Side-chain swaps in a minibinder against an Acidobacteriota oxidoreductase

The target is an oxidoreductase from an Acidobacteriota bacterium, and the sequence used may represent one domain of it. The site is broad, combining hydrophobic helix and strand surfaces with polar and charged loops.

Target sequence: MELTGKVAVVTGASMGIGEAIAKIFAENGANVVLLSRDAGRAEAARARVGFSERTLALACDVRHREEIDRVISLTLHHLEHIDIWVNNAGHGLIDSVSRMDMAACRDLFETNLFGAIAAMQAVLPVMKQQNSGTIINISSVAGHVPLAYGGAYSGTKFALNAMGKAAQTEMFT

Starting binder sequence: SEEERLRRRYREELLEATERIGAAIQNAESEAEIRAALAVLIDLLASGRLRSASSSLGPEEAREAMRRWAR

This is the structural model for those sequences.
Amino acid sequence: MELTGKVAVVTGASMGIGEAIAKIFAENGANVVLLSRDAGRAEAARARVGFSERTLALACDVRHREEIDRVISLTLHHLEHIDIWVNNAGHGLIDSVSRMDMAACRDLFETNLFGAIAAMQAVLPVMKQQNSGTIINISSVAGHVPLAYGGAYSGTKFALNAMGKAAQTEMFT
Amino acid sequence: SEEERLRRRYREELLEATERIGAAIQNAESEAEIRAALAVLIDLLASGRLRSASSSLGPEEAREAMRRWAR
């Protein structure tokens, strides 16, 4: 299997794209840590994915740096390295730029952008010490073309694309 | 050294692929399309010229470690 022995951590893995990525990585032989804000939902997704001997579910709210640090520490303690980190946690917001609720907008940025930045800050030093590893930021067409009533969401994805490229380029210089 | 140049080239290729694939995965309408987008990245990760020199766990040891952690 192409990913045998690799360790992958997937945020927002309790359903949808994150669950599918976790499944495909596990099918290819990776050890996969499935993360979600809700431990029960993460475990339900793990059960749907299968491969019980190489999958594990943990709670992690990416808005809280200490929870990210805990997941990394546990993963390193048990598996010794992290080869793939997937930033997929996030949600949408459909609202006009001129009238959107700013509390909702701030919350969107906390998860979709700042959470992903915090994860990169926490995991990049590990990957640098390993001299290996990659971060996959799940983006959107909205991160390349702004959409009406999707402006805040697009903003988070434009920013994530820019920061992810910068951070990973810096890691190898 | 040539080894360092090859590592840098591999990392650049990997970064470019992860950027393209991140967007492609979000546009996918099925698991099959997600799998197709990931296939390129998986090939790069499997064939990587840069392997972790500090990996002390082989495939079987990693499976056993995961089983212990899951308990």
């Amino acid at each position: 299997m192409e990913l045998t022995g690799k360790v992958a951590v997937v945020t927002g893995a309790s359903m949808g794209i994150g669950e599918a990525i976790a499944k495909i990585f596990a099918e290819n032989g990776a050890n996969v840590v499935l993360l979600s804000r809700d431990a029960g939902r993460a475990e339900a997704a793990r059960a749907r994915v299968g491969f019980s001997e190489r999958t594990l579910a943990l709670a992690c709210d990416v808005r809280h740096r200490e929870e990210i640090d805990r997941v990394i520490s546990l993963t390193l303690h048990h598996l010794e390295h992290i080869d793939i980190w997937v930033n997929n946690a996030g949600h949408g917001l459909i609202d006009s730029v001129s009238r959107m609720d700013m509390a909702a907008c701030r919350d969107l940025f906390e998860t979709n952008l700042f959470g992903a930045i915090a994860a990169m800050q926490a995991v990049l030093p590990v990957m640098k010490q390993q001299n290996s590893g990659t971060i996959i930021n799940i983006s959107s067409v909205a991160g390349h073309v702004p959409l009406a009533y999707g402006g805040a969401y697009s903003g988070t994805k434009f920013a994530l694309n820019a920061m992810g490229k910068a951070a990973q380029t810096e890691m190898f210089t | 050294s040539e080894e360092e140049r090859l590592r840098r080239r591999y990392r650049e290729e990997l970064l470019e692929a992860t950027e393209r694939i991140g967007a492609a995965i979000q546009n996918a309408e099925s698991e099959a399309e997600i799998r197709a987008a990931l296939a390129v990245l998986i090939d790069l990760l499997a064939s990587g010229r840069l392997r972790s020199a500090s990996s002390s766990l082989g495939p079987e040891e990693a499976r056993e470690a995961m089983r212990r952690w899951a308990r």

The binder has 71 residues, with three helices and a short strand. At the start, its first helix lies across target T134, I136 and Q168, its second covers target I21, I24 and F25, and its third reaches target L56, H78 and L79. Each round applies one or more swaps to the working design, the best design up to that point. All structures and binding effects here are computed, so they are plausible estimates and not measurements.

Round 1. The swaps are E31K and R35S in the second helix and A65I in the third. Binder E31 forms a salt bridge with target K23, binder R35 lies against target I24 and pairs with target E27, and binder A65 grazes target H78 and L79. Predicted binding is much weaker, and the starting design is retained. The variant cannot be placed reliably on the target. Loss of the salt bridges is a plausible cause, although the effects of the swaps cannot be separated.

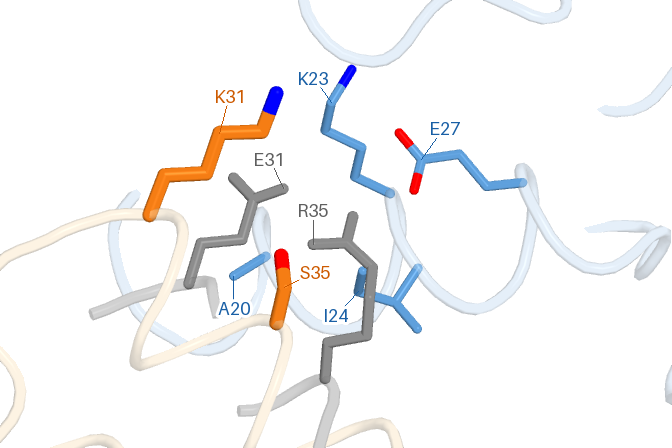
E31K and R35S beside target K23, I24 and E27, with old side chains in gray, new ones in orange and target residues in blue. The close-ups each come from a single predicted structure, whose polar contacts are dashed; only those that persist from model to model count as bonds in the text.

Round 2. S52G removes a side chain from the loop between the second and third helices, where the serine only brushes target Q130 and S132. Predicted binding is essentially unchanged, and the swap is not kept. The glycine has no lasting contact, and binder R51 no longer sits near the like-charged target K6. The serine appears to contribute little in this arrangement.

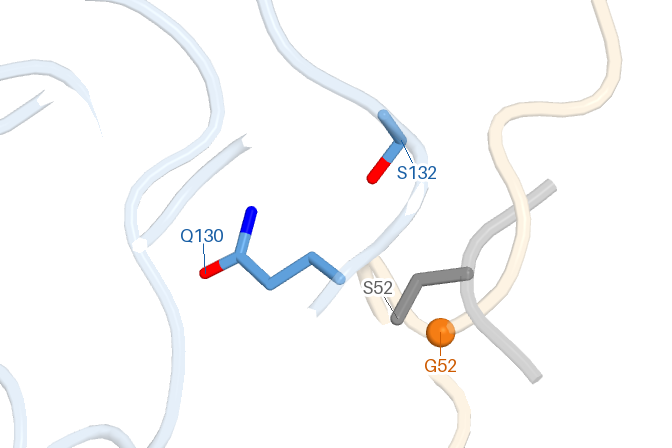
S52G near target Q130 and S132.

Round 3. L15G, L41M and R63P alter one position in each helix. The original side chains rest on target Q168, I136 and E53, respectively, and the arginine is also close to the positive target R54. The combination gives much weaker predicted binding and is discarded. No dependable bound arrangement emerges. Glycine and proline both tend to destabilize helices, so damage to the binder's fold may add to the loss of packing.

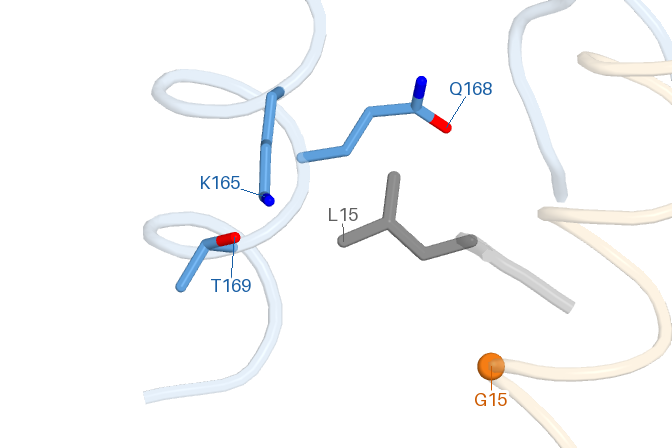
L15G near target K165, Q168 and T169, with the variant overlaid on the earlier design's pose.

Round 4. T18Y places an aromatic ring in the first helix, where the threonine sits against target I136. Predicted binding weakens, so the threonine stays. The variant's position is too uncertain to assign contacts. Tyrosine may be too bulky for the space between this helix and the target strand.

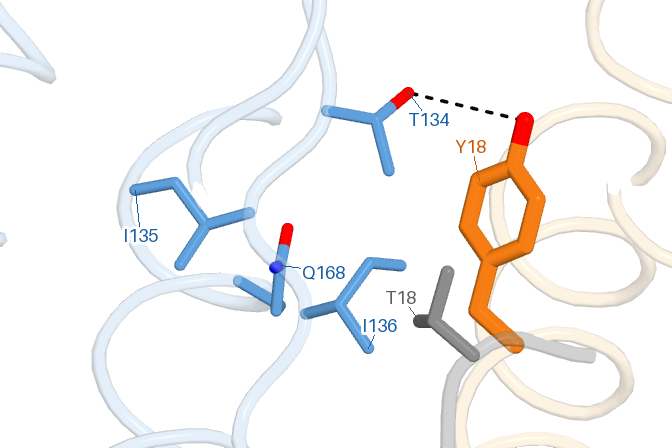
T18Y beside target T134, I135, I136 and Q168.

Round 5. This round combines R8A, A23L and S55T. Binder R8 has no persistent partner, the alanine at position 23 lightly touches target S139 and H144, and the serine at 55 just reaches target H81. The result is much weaker predicted binding, and none of the swaps is adopted. The complex is poorly defined, and the sparse original contacts do not explain so large a loss. Crowding in the binder's loops is one possibility.

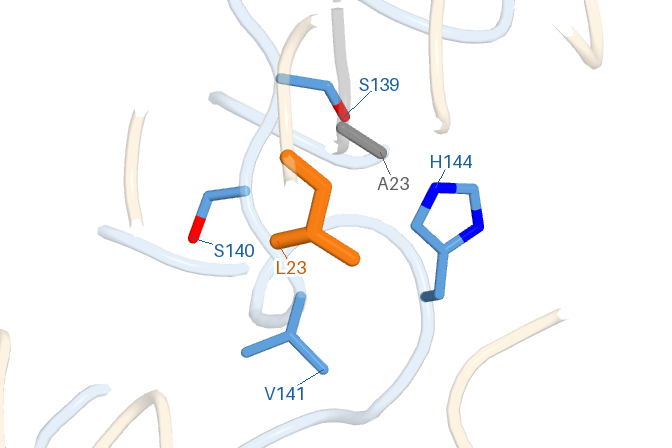
A23L beside target S139, S140, V141 and H144.

Round 6. R35K exchanges one positive side chain for another at the position that contacts target I24 and forms a salt bridge with target E27. Predicted binding is weaker with lysine, and arginine is retained. No reliable placement is obtained. Charge alone seems insufficient here: the longer reach and broader hydrogen-bonding group of arginine may be needed to engage both target residues.

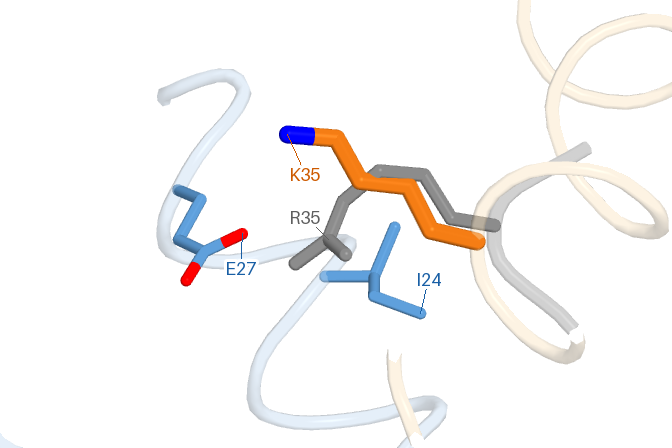
R35K beside target I24 and E27.

Round 7. I25L and Q26Y change the binder's strand, and S56Y changes the loop before the third helix. The isoleucine nestles against target I17, I21 and I138. The glutamine lies along target I138, S139 and S140 and hydrogen bonds to target Y153, while the serine bonds to target E80. Predicted binding becomes much weaker, and the set is dropped. The variant settles into no clear position. The tyrosines may fit poorly where smaller polar groups made hydrogen bonds, but no single swap can be blamed.

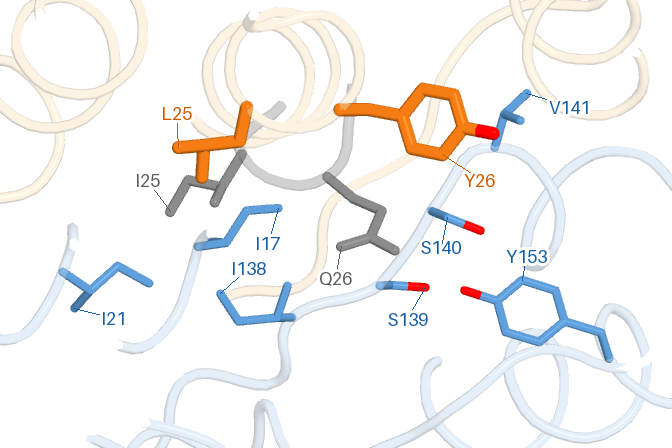
Q26Y and I25L among target I17, I21, I138, S139 and Y153.

Round 8. E19R reverses the charge of a first-helix residue that lies against target K165. The swap weakens predicted binding and is not carried forward. The arginine's contacts cannot be established with confidence. Repulsion from the positive target lysine is a reasonable explanation.

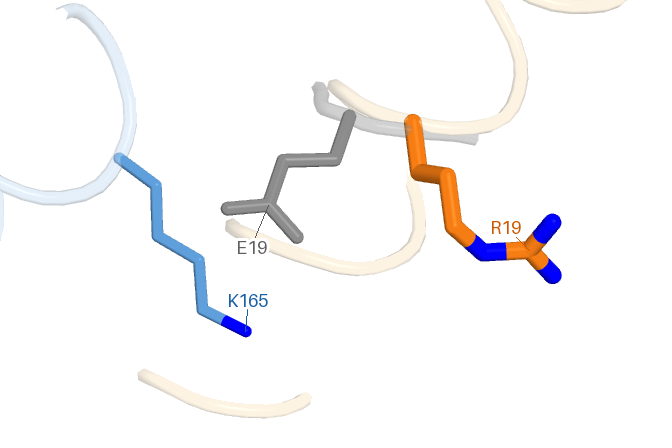
E19R near target K165, with the variant superimposed on the earlier design's pose.

Round 9. R35I puts a branched hydrophobic residue in place of the arginine that engages target I24 and E27. Predicted binding is much weaker, and the working design is still the starting sequence. Again the bound arrangement is uncertain. Isoleucine could in principle pack against target I24, but it cannot pair with target E27. Together with the smaller loss for lysine, this suggests that both the charge and the shape of arginine matter in the starting arrangement.

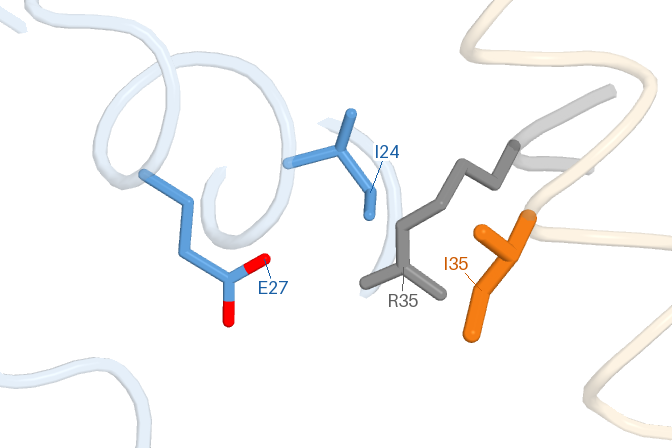
R35I beside target I24 and E27.

Round 10. A62Q lengthens a third-helix side chain that makes only glancing contact with target N31 and L79. Predicted binding is stronger, and the variant becomes the working design. The glutamine packs against target G5, N31 and L79, and hydrogen bonds to target N31 and the backbone of target G5. It probably helps by spanning a gap to polar groups that alanine cannot reach. Nearby, binder R63 gains a salt bridge with target E53 and binder S55 a hydrogen bond to target E80, while binder R11 loses a hydrogen bond to target N131.

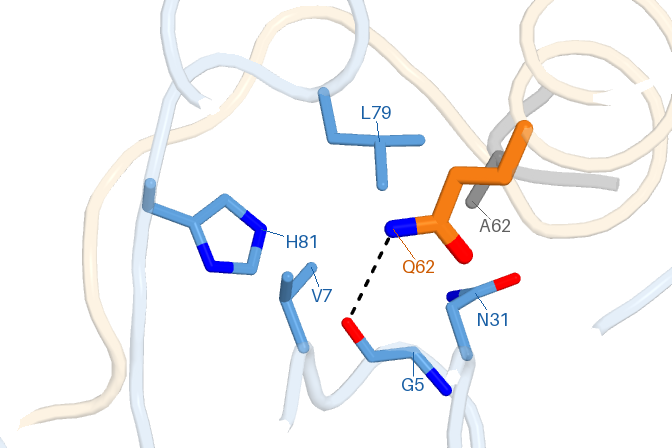
A62Q among target G5, V7, N31, L79 and H81.

Round 11. L14E, A46E and A65V are applied to the design carrying Q62. The leucine contacts target T134, the alanine at 46 contacts target E2, and the alanine at 65 skims target H78 and L79. Much weaker predicted binding follows, and the swaps are rejected. There is no trustworthy model of the new contacts. Either glutamate could be costly, since one replaces a hydrophobic packing residue and the other brings a negative charge next to target E2.

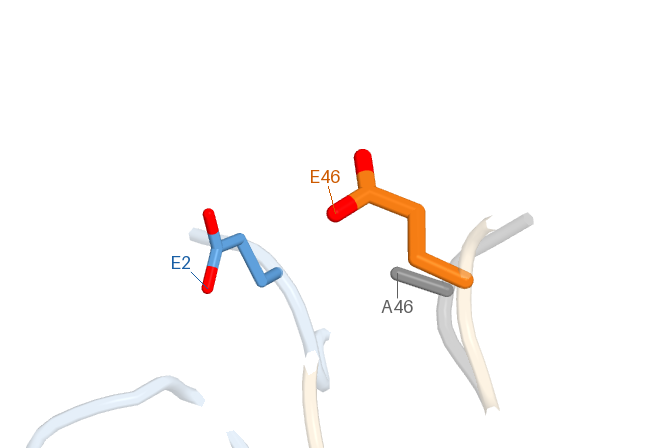
A46E beside target E2.

Round 12. A28V enlarges a residue of the binder's strand that has no consistent contact with the target. Predicted binding stays about level, and the alanine is kept. Valine also finds no partner, which probably explains why the added bulk makes little difference.

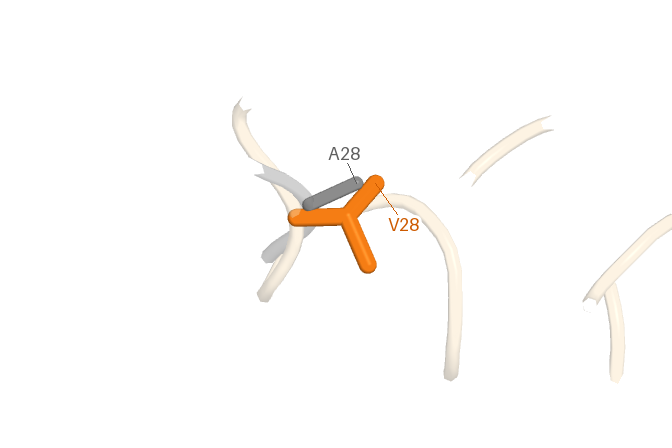
A28V, with no target residue close enough to be drawn.

Round 13. S55F replaces the loop serine that now hydrogen bonds to target E80. With phenylalanine, predicted binding is much weaker, and the serine remains. The binder adopts a different pose, in which its F55 lies on target I136 and makes backbone hydrogen bonds with target N137 and S139. These contacts apparently do not compensate for leaving the previous arrangement, where a small polar residue seems better suited to target E80.

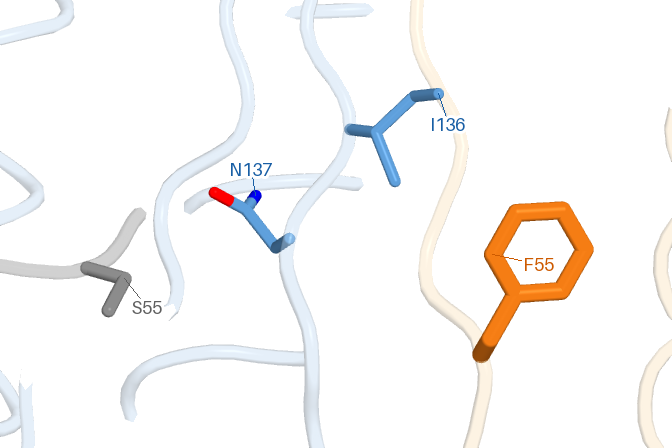
S55F near target I136 and N137, with the earlier binder overlaid on the variant's pose.

Round 14. M66Q substitutes a polar side chain of similar length for a third-helix methionine that packs against target R54, T55, L56 and L79. This makes predicted binding much weaker, and the methionine is retained. The glutamine holds no stable contact, the binder shifts, and hydrogen bonds from binder S55 and the S56 backbone to target E80 disappear. The methionine likely serves as a hydrophobic anchor that also keeps the neighboring loop in place.

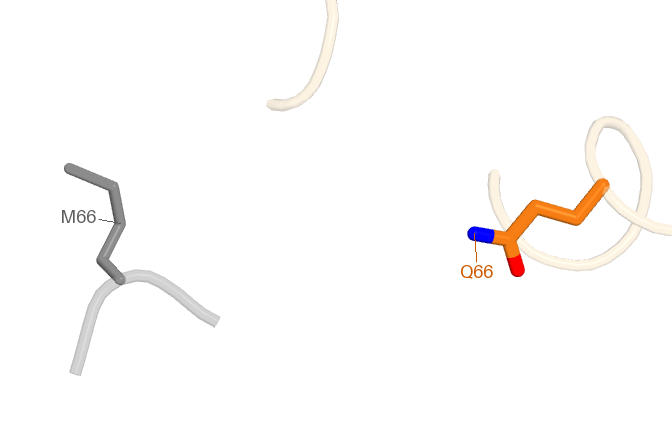
M66Q, with the earlier binder overlaid on the variant's pose and no target residue near enough to be drawn.

Round 15. The swaps are A53V, L57T and M66E. The alanine touches target H81 and Q130, the leucine touches target L79 and E80, and the methionine occupies the patch around target L56 and L79. Predicted binding is weaker, so the working design stands. None of the new side chains keeps a regular contact, and the binder moves, with its S55 and S56 losing their hydrogen bonds to target E80. This again fits a need for a hydrophobic residue at position 66. The contacts do not explain why the loss is smaller than for M66Q alone.

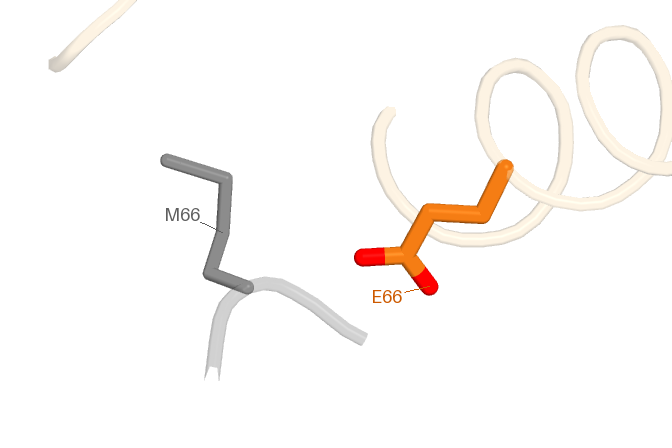
M66E, with the earlier binder superimposed on the variant's pose and no target residue within drawing range.

Round 16. N27K changes a binder strand residue that has no steady partner on the target. There is no appreciable change in predicted binding, and the swap is set aside. The lysine reaches target V141 and binder S55 gains contact with target H81, while binder A53 loses contact with target Q130. These small gains and losses may roughly cancel.

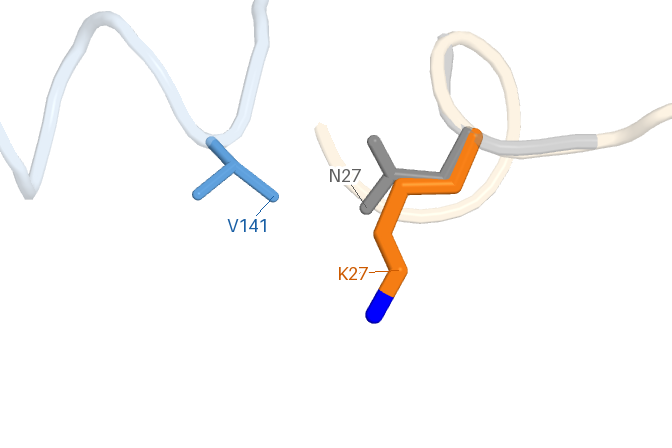
N27K beside target V141.

Round 17. I21G, Q26I and E29D alter the end of the first helix, the strand and the following loop. Binder I21 and E29 have no sustained target contact, and binder Q26 rests on target S139. Predicted binding is much stronger, and all three swaps enter the working design. The binder's strand moves to a new alignment along the target's. Binder I26 packs against target T134 and I136 and makes backbone hydrogen bonds with target I135 and N137. Binder D29 bonds to target H144 and the backbone of target V141, while binder G21 grazes target M171 and F172. The first helix also changes partners, with its A17 and R20 taking over target Q168 and F172 from binder L15 and R11. Isoleucine favors strand structure, glycine may let the chain turn into that strand, and aspartate may secure its far end, but their individual contributions are unresolved.

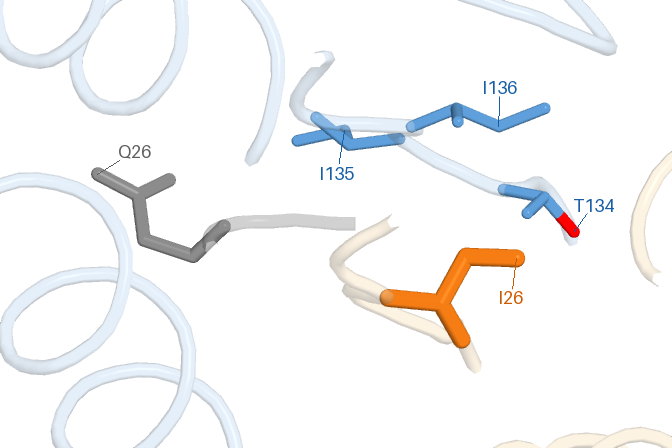
Q26I beside target T134, I135 and I136, with the earlier binder overlaid on the variant's pose.

Round 18. I25H and I26L in the strand are combined with A53D in the loop. Binder I25 now sits in a largely hydrophobic pocket formed by target L124, I135, G164, A167, Q168 and M171. Binder I26 pairs with target I135 and N137, and binder A53 contacts target H81, Q130 and S132. Predicted binding is much weaker, and the swaps are discarded. The strand slips, so that binder L26 pairs with target N137 and S139, and binder H25 lies outside the pocket against target N137, S139 and N161. Binder D53 ends up near the like-charged target D83. Loss of pocket packing, altered strand pairing and charge repulsion may all contribute.

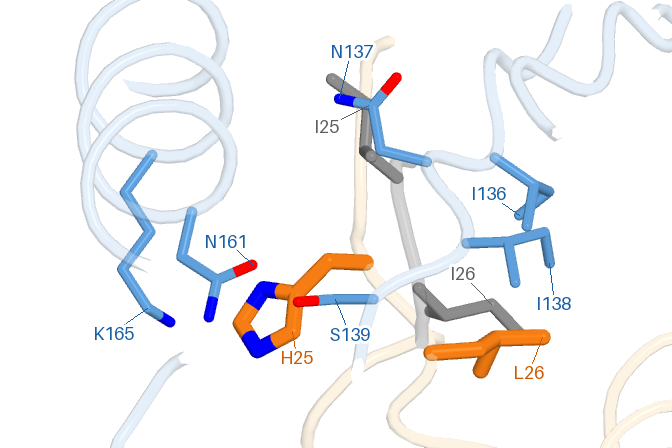
I25H and I26L near target I136, N137, I138, S139 and N161, with the earlier binder superimposed on the variant's pose.

The best design overall is the one from round 17, which carries I21G, Q26I, E29D and A62Q. Its predicted binding is much stronger than that of the starting design, and its interface is modelled with confidence.

Final binder sequence: SEEERLRRRYREELLEATERGGAAIINADSEAEIRAALAVLIDLLASGRLRSASSSLGPEEQREAMRRWAR

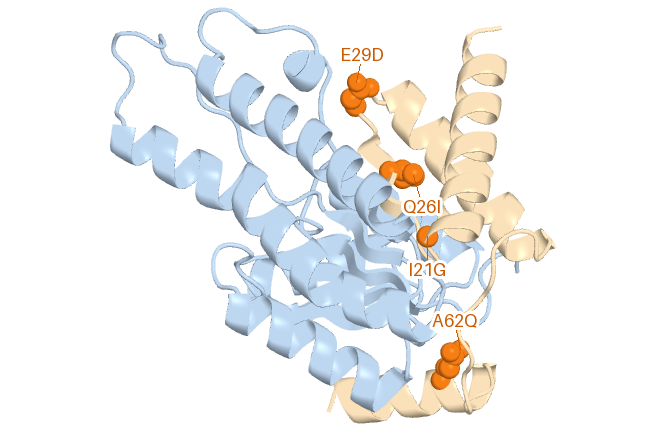
The whole final complex, with the target in pale blue, the binder in pale orange and the side chains that differ from the start as orange spheres.

The predictions favor a binder that lays a strand along target residues 132 to 141 and supports it with hydrophobic packing. Binder G22, A24, I26, A28 and D29 supply the backbone pairing. Branched hydrophobic side chains suit the middle of this strand, with binder I25 in the pocket by target L124 and M171 and binder I26 over target T134 and I136. Glycine at 21 and aspartate at 29 accompany this arrangement, though neither is tested alone.

On the binder's helices, I34, L38, L41, I42 and L45 cover the surface around target L3, I21, F25 and I84, while binder M66 and W69 cover the patch around target L56, H78 and L79. Polar groups complete the modelled interface: a glutamine at 62 that reaches target G5 and N31, serines at 55 and 56 for target E80, arginines at 63 and 67 for target E53, and a glutamate at 13 for target K165.

The predictions disfavor a polar residue at binder position 66 and a large aromatic at 55. In the starting pose, they also disfavor tyrosine at 18, arginine at 19 beside target K165, and each replacement tried for binder R35, including lysine. The combined swaps argue more tentatively against glycine or proline within helices, acidic residues next to target E2 or D83, and a polar side chain at binder position 25.